# Shaping an antibody interface against thioredoxin

The target is thioredoxin from Thermodesulfobacteriota: MLRSGSTATVVELDDRKFDQVVGHSSLPVLVDFYSPTCGPCRMMAPVIENLARAYAGRAVIAKLDTSRHQMTAARFQIRGVPTLLFFKNNKLVDQVVGAVPQPEIEQRLNVLLS

The starting antibody Fv, with each chain numbered sequentially: VH: QVQLQESGPGLVKPSETLSLTCTVSGGSITSRNVFWGWIRQPPGKGLEWIGSILNGEIKYYNPSLKSRVTISVDTSKNQFSLKMNSMTAADTAVYYCARSRDEERGPGGWYDGVFFDYWGQGTLVTVSS VL: QSALTQPPSVSGAPGQRVAISCTGSSANIGARNPVHWYQQLPRTAPKLLIYGNNKRPSGVPDRFSGSQSGTSASLVITGLQPEDEADYFCQSFGGSTFYLVFGTGTKVTVL

Structure prediction before any mutation:
């Protein structure tokens, strides 16, 4: 069985690439704002990888290290990690603060696929 | 203040299942970005992390114990529990439940890892015929 | 492999300085995983002493300090007092995933 993730991986963003990826995507974009030393973020990392595979071709799944790319974190007023931001047509349309189970994230992504 | 109390049997027979419960007061086990963990300490020895649950939902276990351990939650009683199958004498230890530090931090690497700031008093579990 | 190694014991006279090392590897402490320290008095639960390498919770005296460099961390006790006689454990992530590891433990004896 071919994996759906063979063409999709989690996109690592930085302060420079954020607008290129999020602003020019024809697909919904999920951005995981995280820190590498954050415990809840480490628990979420496998979930984000699963989503990239499951939504290959249907949504862009990305992450941004807030400890290294603080301008973008400040721009969206990220006050804690992990924070998931959902974008469609270059607009922030939903957010989740804190770690949540994969089905809750999928439900929110599925709303955006129309 | 958050307080944790372990409860369960002090004696378990070899090959049987240990079942321990941690009752939490002064906070909710479903609070966001809060870990609730089980740690054990064989008499006279060091500490070993068994597993943790995040937000009352997301569970992670020590890989060396993962095949025998289950952590579960009863939100109506504000309790989380440990089951450990196939107990042996090597599992004799004081078992602690513990809480991680809370989630109020700013962006940019603001979490300082996972550390346990509140501990239960511990309960000795002896595995003996 | 993911072990955090500490000396089994250290000692000092009252008023002196003692240091406890916590030696890891490039995969844990060397990957900037933060290190935490616990004090365990006899027959009691561990108590958080230092977190995030060098931060003290409220109520912990400033004679306790922590640091991290390279693949190791250190807990320093200055002005050693009789009540500091206890076991001390470091703790961190064991690698890049969610896996928590405690150090082997150090008994501090006050002479």

Every structure and binding outcome here is a prediction drawn from a modelled interface, not a measurement.

## The light-chain loops and CDR-H3

Heavy-chain R32A with light-chain G95Y: good idea or bad idea for binding? Bad idea; predicted binding drops sharply. In the starting design, our reference, heavy-chain R32 grazes target V96 through V100 and E104, while light-chain G95 makes a backbone hydrogen bond to target R42. The variant has no reliable pose. A tyrosine may not fit where glycine sits, though either substitution could be responsible.

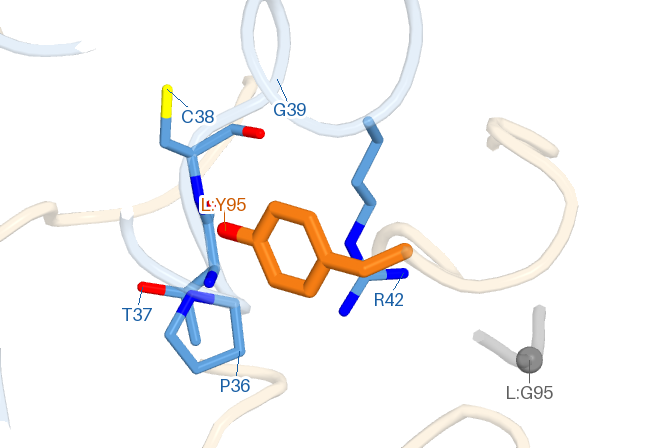
Light-chain G95Y overlaid on the reference pose near target T37 and R42, with the old residue gray, the new one orange and the target blue. Only one of the repeated predictions is pictured each time, with dashes for its possible hydrogen bonds; only those that persist from model to model count as bonds in the text.

Can heavy-chain D102N and R105E with light-chain T97Y be regarded as beneficial? No, they are predicted to be highly detrimental. In the reference, heavy-chain D102 has no steady contact, heavy-chain R105 brushes target R79 and G80, and the backbone of light-chain T97 bonds to target R42. The variant cannot be placed with confidence, and these contacts do not reveal why.

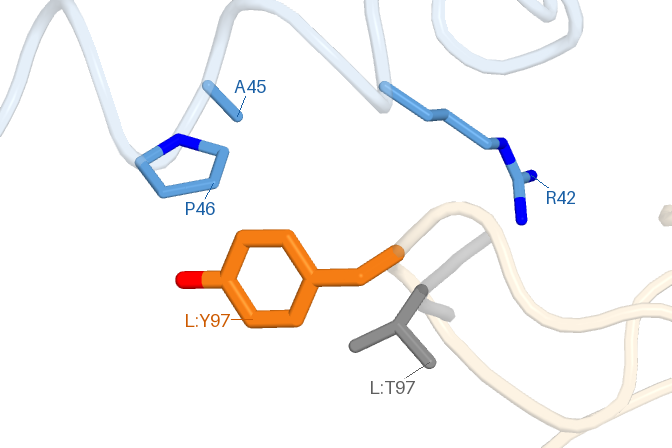
Light-chain T97Y with target R42, A45 and P46.

Does light-chain F93S strengthen the antibody's hold? No, modelled binding gets much weaker. This CDR-L3 phenylalanine rests against target R42, and with serine no dependable pose emerges. An aromatic ring offers arginine a broad surface to lie on, which a small hydroxyl side chain probably cannot replace.

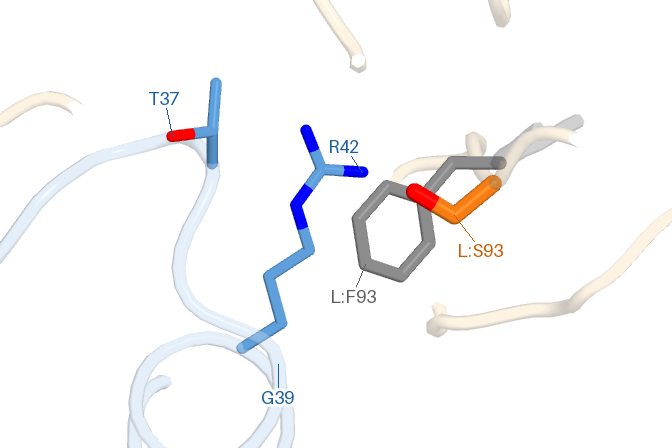
Light-chain F93S overlaid on the reference pose, with target T37, G39 and R42.

Does heavy-chain Y111I with light-chain F93E and S96T impair binding? Yes, predicted binding is severely impaired. Heavy-chain Y111 lies against target C38 and V81 and makes a backbone hydrogen bond to T37, while the light-chain S96 backbone bonds to target R42. The variant finds no convincing pose. Losing two aromatic rings is a plausible cause, even though glutamate could in principle pair with that arginine.

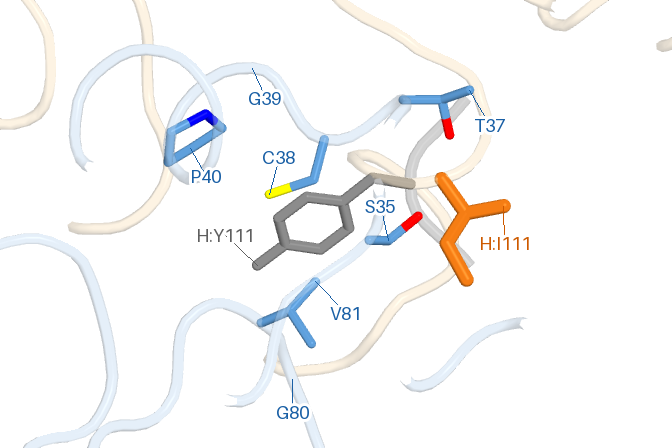
Heavy-chain Y111I overlaid on the reference pose, with target T37, C38 and V81.

Would one expect heavy-chain R105E and Y111K with light-chain F93G to bind less well than the reference? Yes, far weaker binding is expected. The rings that meet target C38, V81 and R42 are gone again, and the pose is uncertain. Since shrinking light-chain F93 is damaging by itself, the heavy-chain lysine cannot be judged separately.

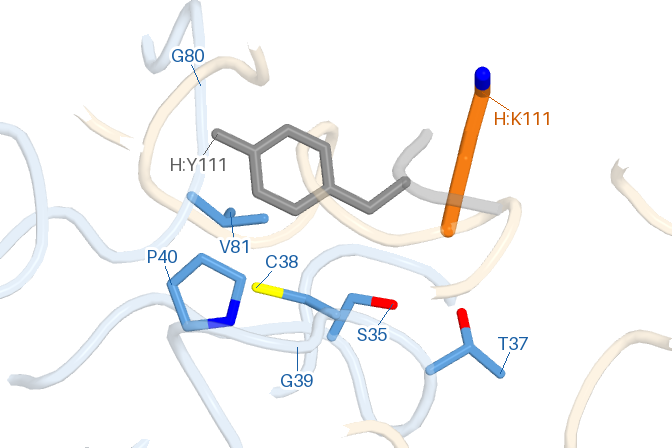
Heavy-chain Y111K overlaid on the reference pose, with target T37, C38 and V81.

## Along the target helix from R42 to E49

What do heavy-chain Y60S and R105E with light-chain T97Y do to affinity? Predicted affinity increases, and this variant becomes the reference. Light-chain position 97 trades its backbone bond to target R42 for packing against A45 and P46, farther along the helix. Heavy-chain S60 still meets target M43, and heavy-chain E105 has no steady contact.

The tyrosine's reach onto small nonpolar residues is an appealing explanation, but it is not isolated. Two of these substitutions fared poorly alongside heavy-chain D102N, suggesting that D102N hurts, heavy-chain Y60S helps, or both.

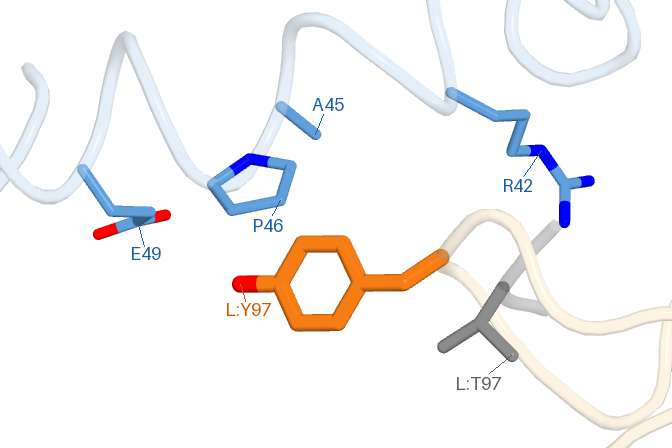
Light-chain T97Y with target R42, A45, P46 and E49.

Is heavy-chain I58D a good idea or a bad one? A bad one; computed binding falls steeply. This CDR-H2 isoleucine nestles against target M43, A99, V100 and P101, and the aspartate variant has no trustworthy pose. That patch is nonpolar, so it likely offers little compensation for stripping water from a charged group.

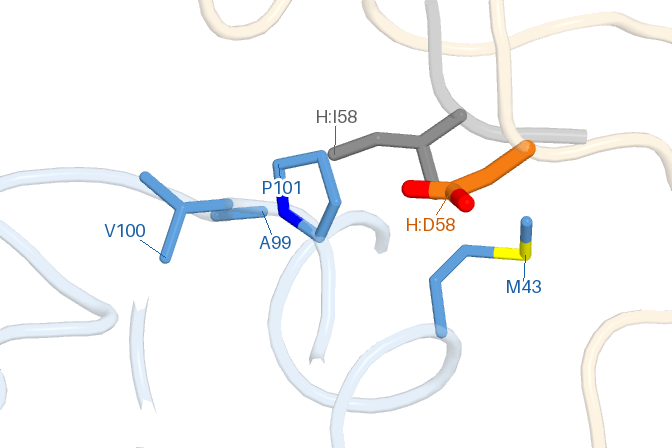
Heavy-chain I58D with target M43, A99, V100 and P101.

Can light-chain S96K be counted as a benefit? Yes, it is predicted to help, and it joins the reference. Lysine keeps the backbone hydrogen bond that serine makes to target R42. Elsewhere, heavy-chain G109 gains a backbone bond to target S35, while heavy-chain G113 loses one to target T37. The lysine side chain shows no new contact, so the benefit may be indirect.

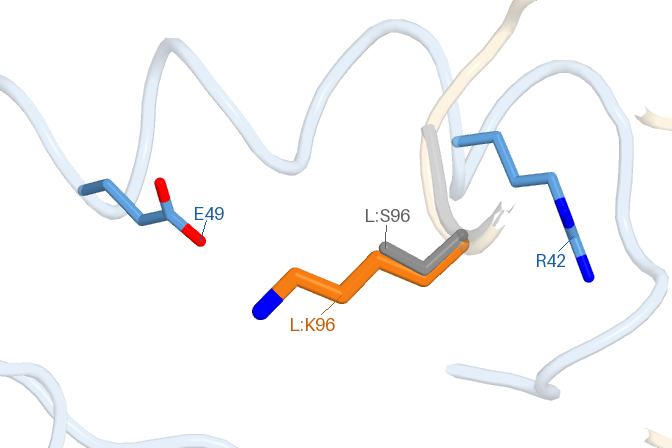
Light-chain S96K with target R42 and E49.

## CDR-H2 and the target loop at A99

Do heavy-chain S31A and I58L tighten the hold on the target? Yes, they strengthen predicted binding, and both enter the reference. Heavy-chain position 31 makes no steady contact before or after. Leucine at 58 keeps the packing on target A99 and V100 but gives up M43. Its different branching may suit the loop better, although the contacts do not explain the gain or assign it to either substitution.

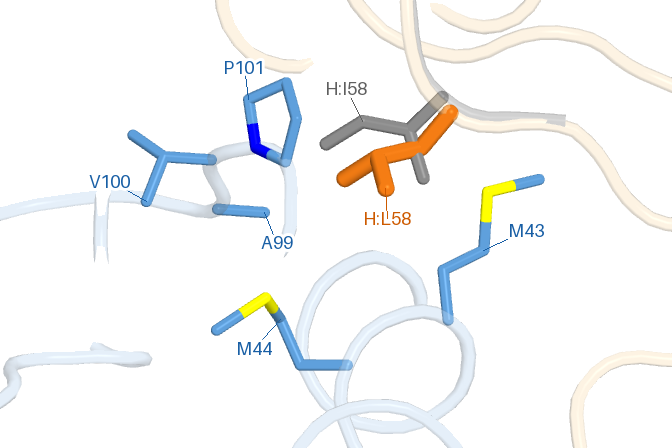
Heavy-chain I58L with target M43, A99, V100 and P101.

Does heavy-chain L58E impair binding? Yes, modelled binding is greatly impaired. Glutamate leans on target M43 in place of A99 and V100. Heavy-chain R32 and G113 gain hydrogen bonds to the backbones of target V97 and T37, but heavy-chain G109 loses target S35 and heavy-chain Y111 stops packing on target T37. Together with the aspartate result, this suggests that the patch disfavors acidic side chains.

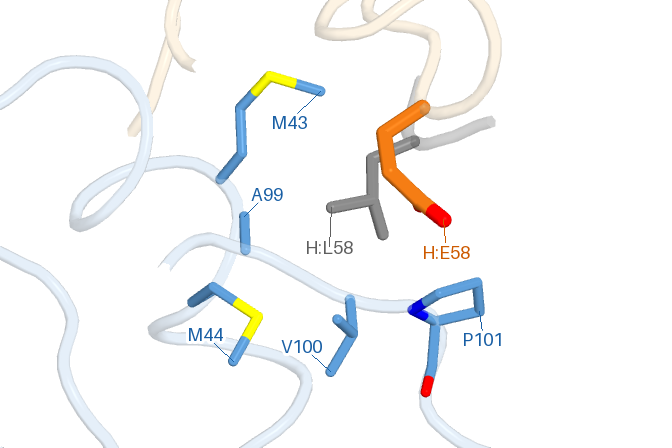
Heavy-chain L58E with target M43, A99, V100 and P101.

## Around target G39, P40 and R42

Should light-chain F93S, made in the current reference, be expected to weaken binding? Yes, a large loss is expected. Serine only skims target R42, and the pose shifts. In the heavy chain, D102 loses a hydrogen bond it now makes to the target G39 backbone, G109 loses its bond to target S35, and Y111 loses its packing on target T37. The light-chain ring therefore seems to help position the whole antibody.

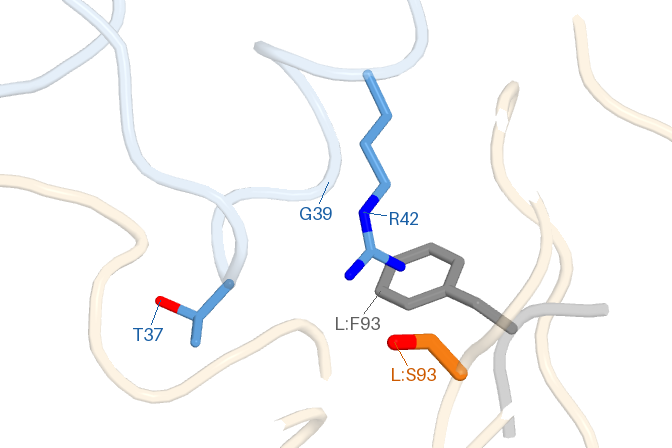
Light-chain F93S with target T37, G39 and R42.

How do heavy-chain N33F and L54I with light-chain N33Q affect affinity? Predicted affinity decreases. Heavy-chain position 33 swaps a faint contact with target P40 for one with G98. Heavy-chain I54 still covers target P40 and M43, and light-chain Q33 still bonds to target R42.

The cost may lie farther away, since the same heavy-chain D102, G109 and Y111 contacts disappear. New packing of heavy-chain W110 on target C38 and P40, and a bond from heavy-chain R32 to target V97, apparently do not compensate.

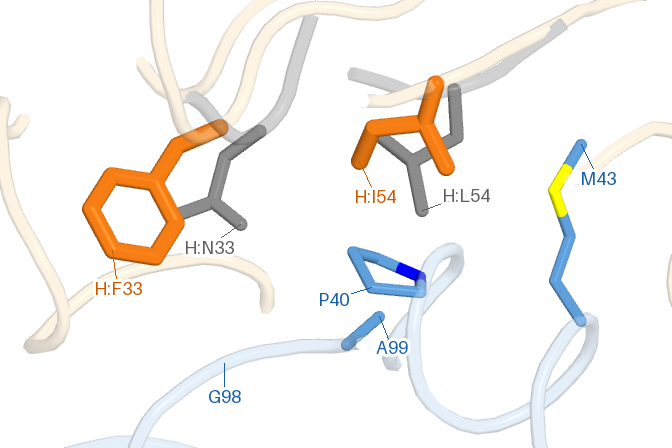
Heavy-chain L54I and N33F with target P40, M43, G98 and A99.

Heavy-chain D102N with light-chain F93S: good move or bad? Bad; predicted binding plunges. Asparagine loses the aspartate's bond to the target G39 backbone, and serine hardly reaches target R42. Heavy-chain L58 also lets go of target V100, and heavy-chain G109 and Y111 of target S35. A carboxylate generally accepts hydrogen bonds better than an amide, but light-chain F93S alone could account for this outcome.

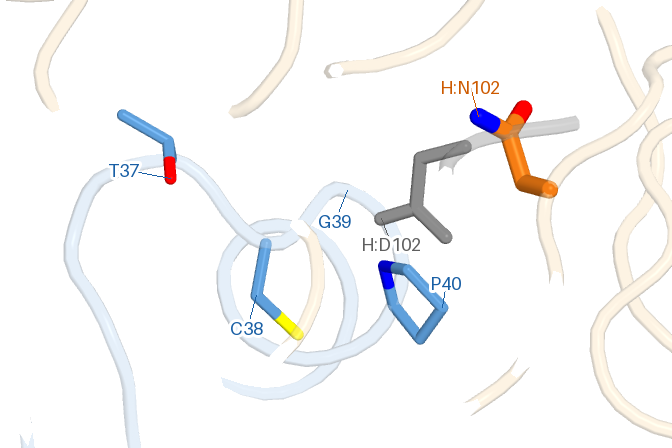
Heavy-chain D102N with target T37, C38, G39 and P40.

## CDR-H2 and the light chain on either side of the helix

Do heavy-chain N55R and light-chain Y97F strengthen the grip? No, computed binding gets weaker. Heavy-chain R55 preserves the hydrogen bond to the target A99 backbone, and heavy-chain N33 gains packing on target P40. In the current reference, light-chain Y97 lies along target A45, P46 and E49, hydrogen bonds to E49, and makes a backbone bond to R42. Phenylalanine retains only the backbone bond. The missing hydroxyl may be what holds the ring against the helix, though the new arginine could also contribute.

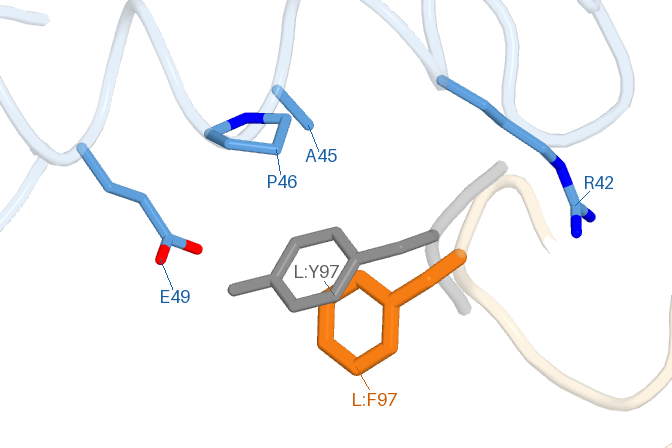
Light-chain Y97F with target R42, A45, P46 and E49.

Do heavy-chain L54Y and S60D with light-chain R32L harm binding? Yes, the predicted harm is severe. In the reference, heavy-chain L54 sits against target P40 and M43, heavy-chain S60 grazes that methionine, and light-chain R32 brushes target T37. The variant's placement is unresolved. Crowding by tyrosine or a charge near target M43 might be responsible, but neither is tested alone.

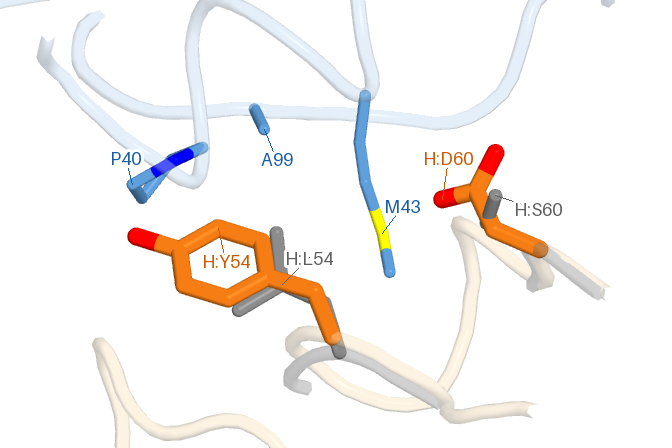
Heavy-chain L54Y and S60D overlaid on the reference pose, with target P40, M43 and A99.

Would one anticipate weaker binding from heavy-chain L58Y and W110Q with light-chain P34T? Yes, weaker binding is predicted. Heavy-chain Y58 keeps target A99 and V100, adds M43 and bonds to the V100 backbone. Heavy-chain Q110 loses the tryptophan's slight contact with target S67, and light-chain T34 only grazes target T37, where proline packs.

Elsewhere, heavy-chain Y111 gains a bond to the target V81 backbone, and light-chain R32 gains a salt bridge to target D65 and a bond to S67. Losing proline's rigidity may matter, but the contacts do not readily explain the decline: more contacts need not mean better predicted binding.

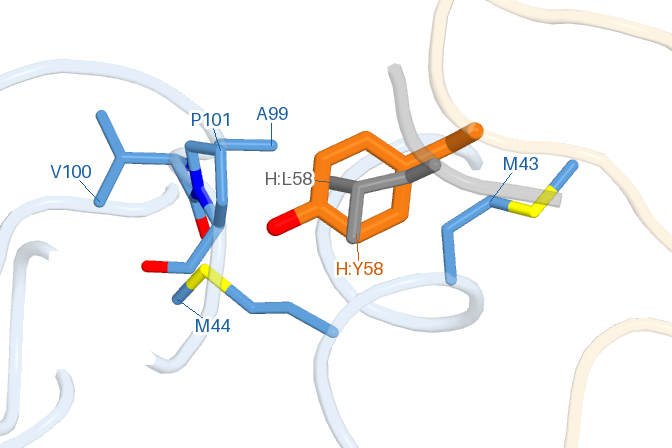
Heavy-chain L58Y with target M43, A99, V100 and P101.

## What this thioredoxin surface wants

The best design carries heavy-chain S31A, I58L, Y60S and R105E with light-chain S96K and T97Y, and is predicted to bind far better than the start, with a confidently modelled interface.

Its sequence: VH: QVQLQESGPGLVKPSETLSLTCTVSGGSITARNVFWGWIRQPPGKGLEWIGSILNGELKSYNPSLKSRVTISVDTSKNQFSLKMNSMTAADTAVYYCARSRDEEEGPGGWYDGVFFDYWGQGTLVTVSS VL: QSALTQPPSVSGAPGQRVAISCTGSSANIGARNPVHWYQQLPRTAPKLLIYGNNKRPSGVPDRFSGSQSGTSASLVITGLQPEDEADYFCQSFGGKYFYLVFGTGTKVTVL

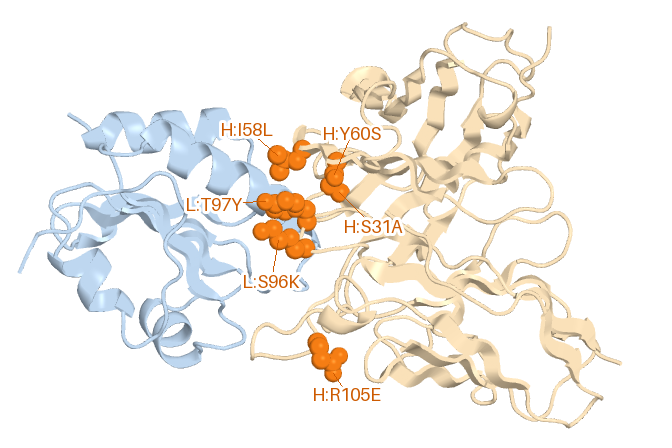
The whole final complex, with the target pale blue, the antibody pale orange and side chains that differ from the start as orange spheres.

The predictions favor a binder that surrounds target R42. The clearest requirement is the ring of light-chain F93, accompanied by packing from light-chain F98 and hydrogen bonds from light-chain N33 and the CDR-L3 backbone. Lysine is preferred to serine at light-chain 96. Tyrosine appears to suit light-chain 97, where it reaches target A45, P46 and E49, although that evidence comes from combined substitutions.

On the nonpolar surface formed by target P40, M43, A99 and V100, the favored design uses heavy-chain F35, L54 and L58, with heavy-chain N55 bonding to the target backbone. Around target S35 to G39, it keeps the ring of heavy-chain Y111, hydrogen bonds from heavy-chain D102 and G109, and packing from light-chain P34.

The predictions argue most directly against an acidic residue at heavy-chain 58 and against shrinking light-chain F93 to serine. More tentatively, they discourage bulky rings at light-chain 95 or heavy-chain 54, and replacing heavy-chain D102 or Y111.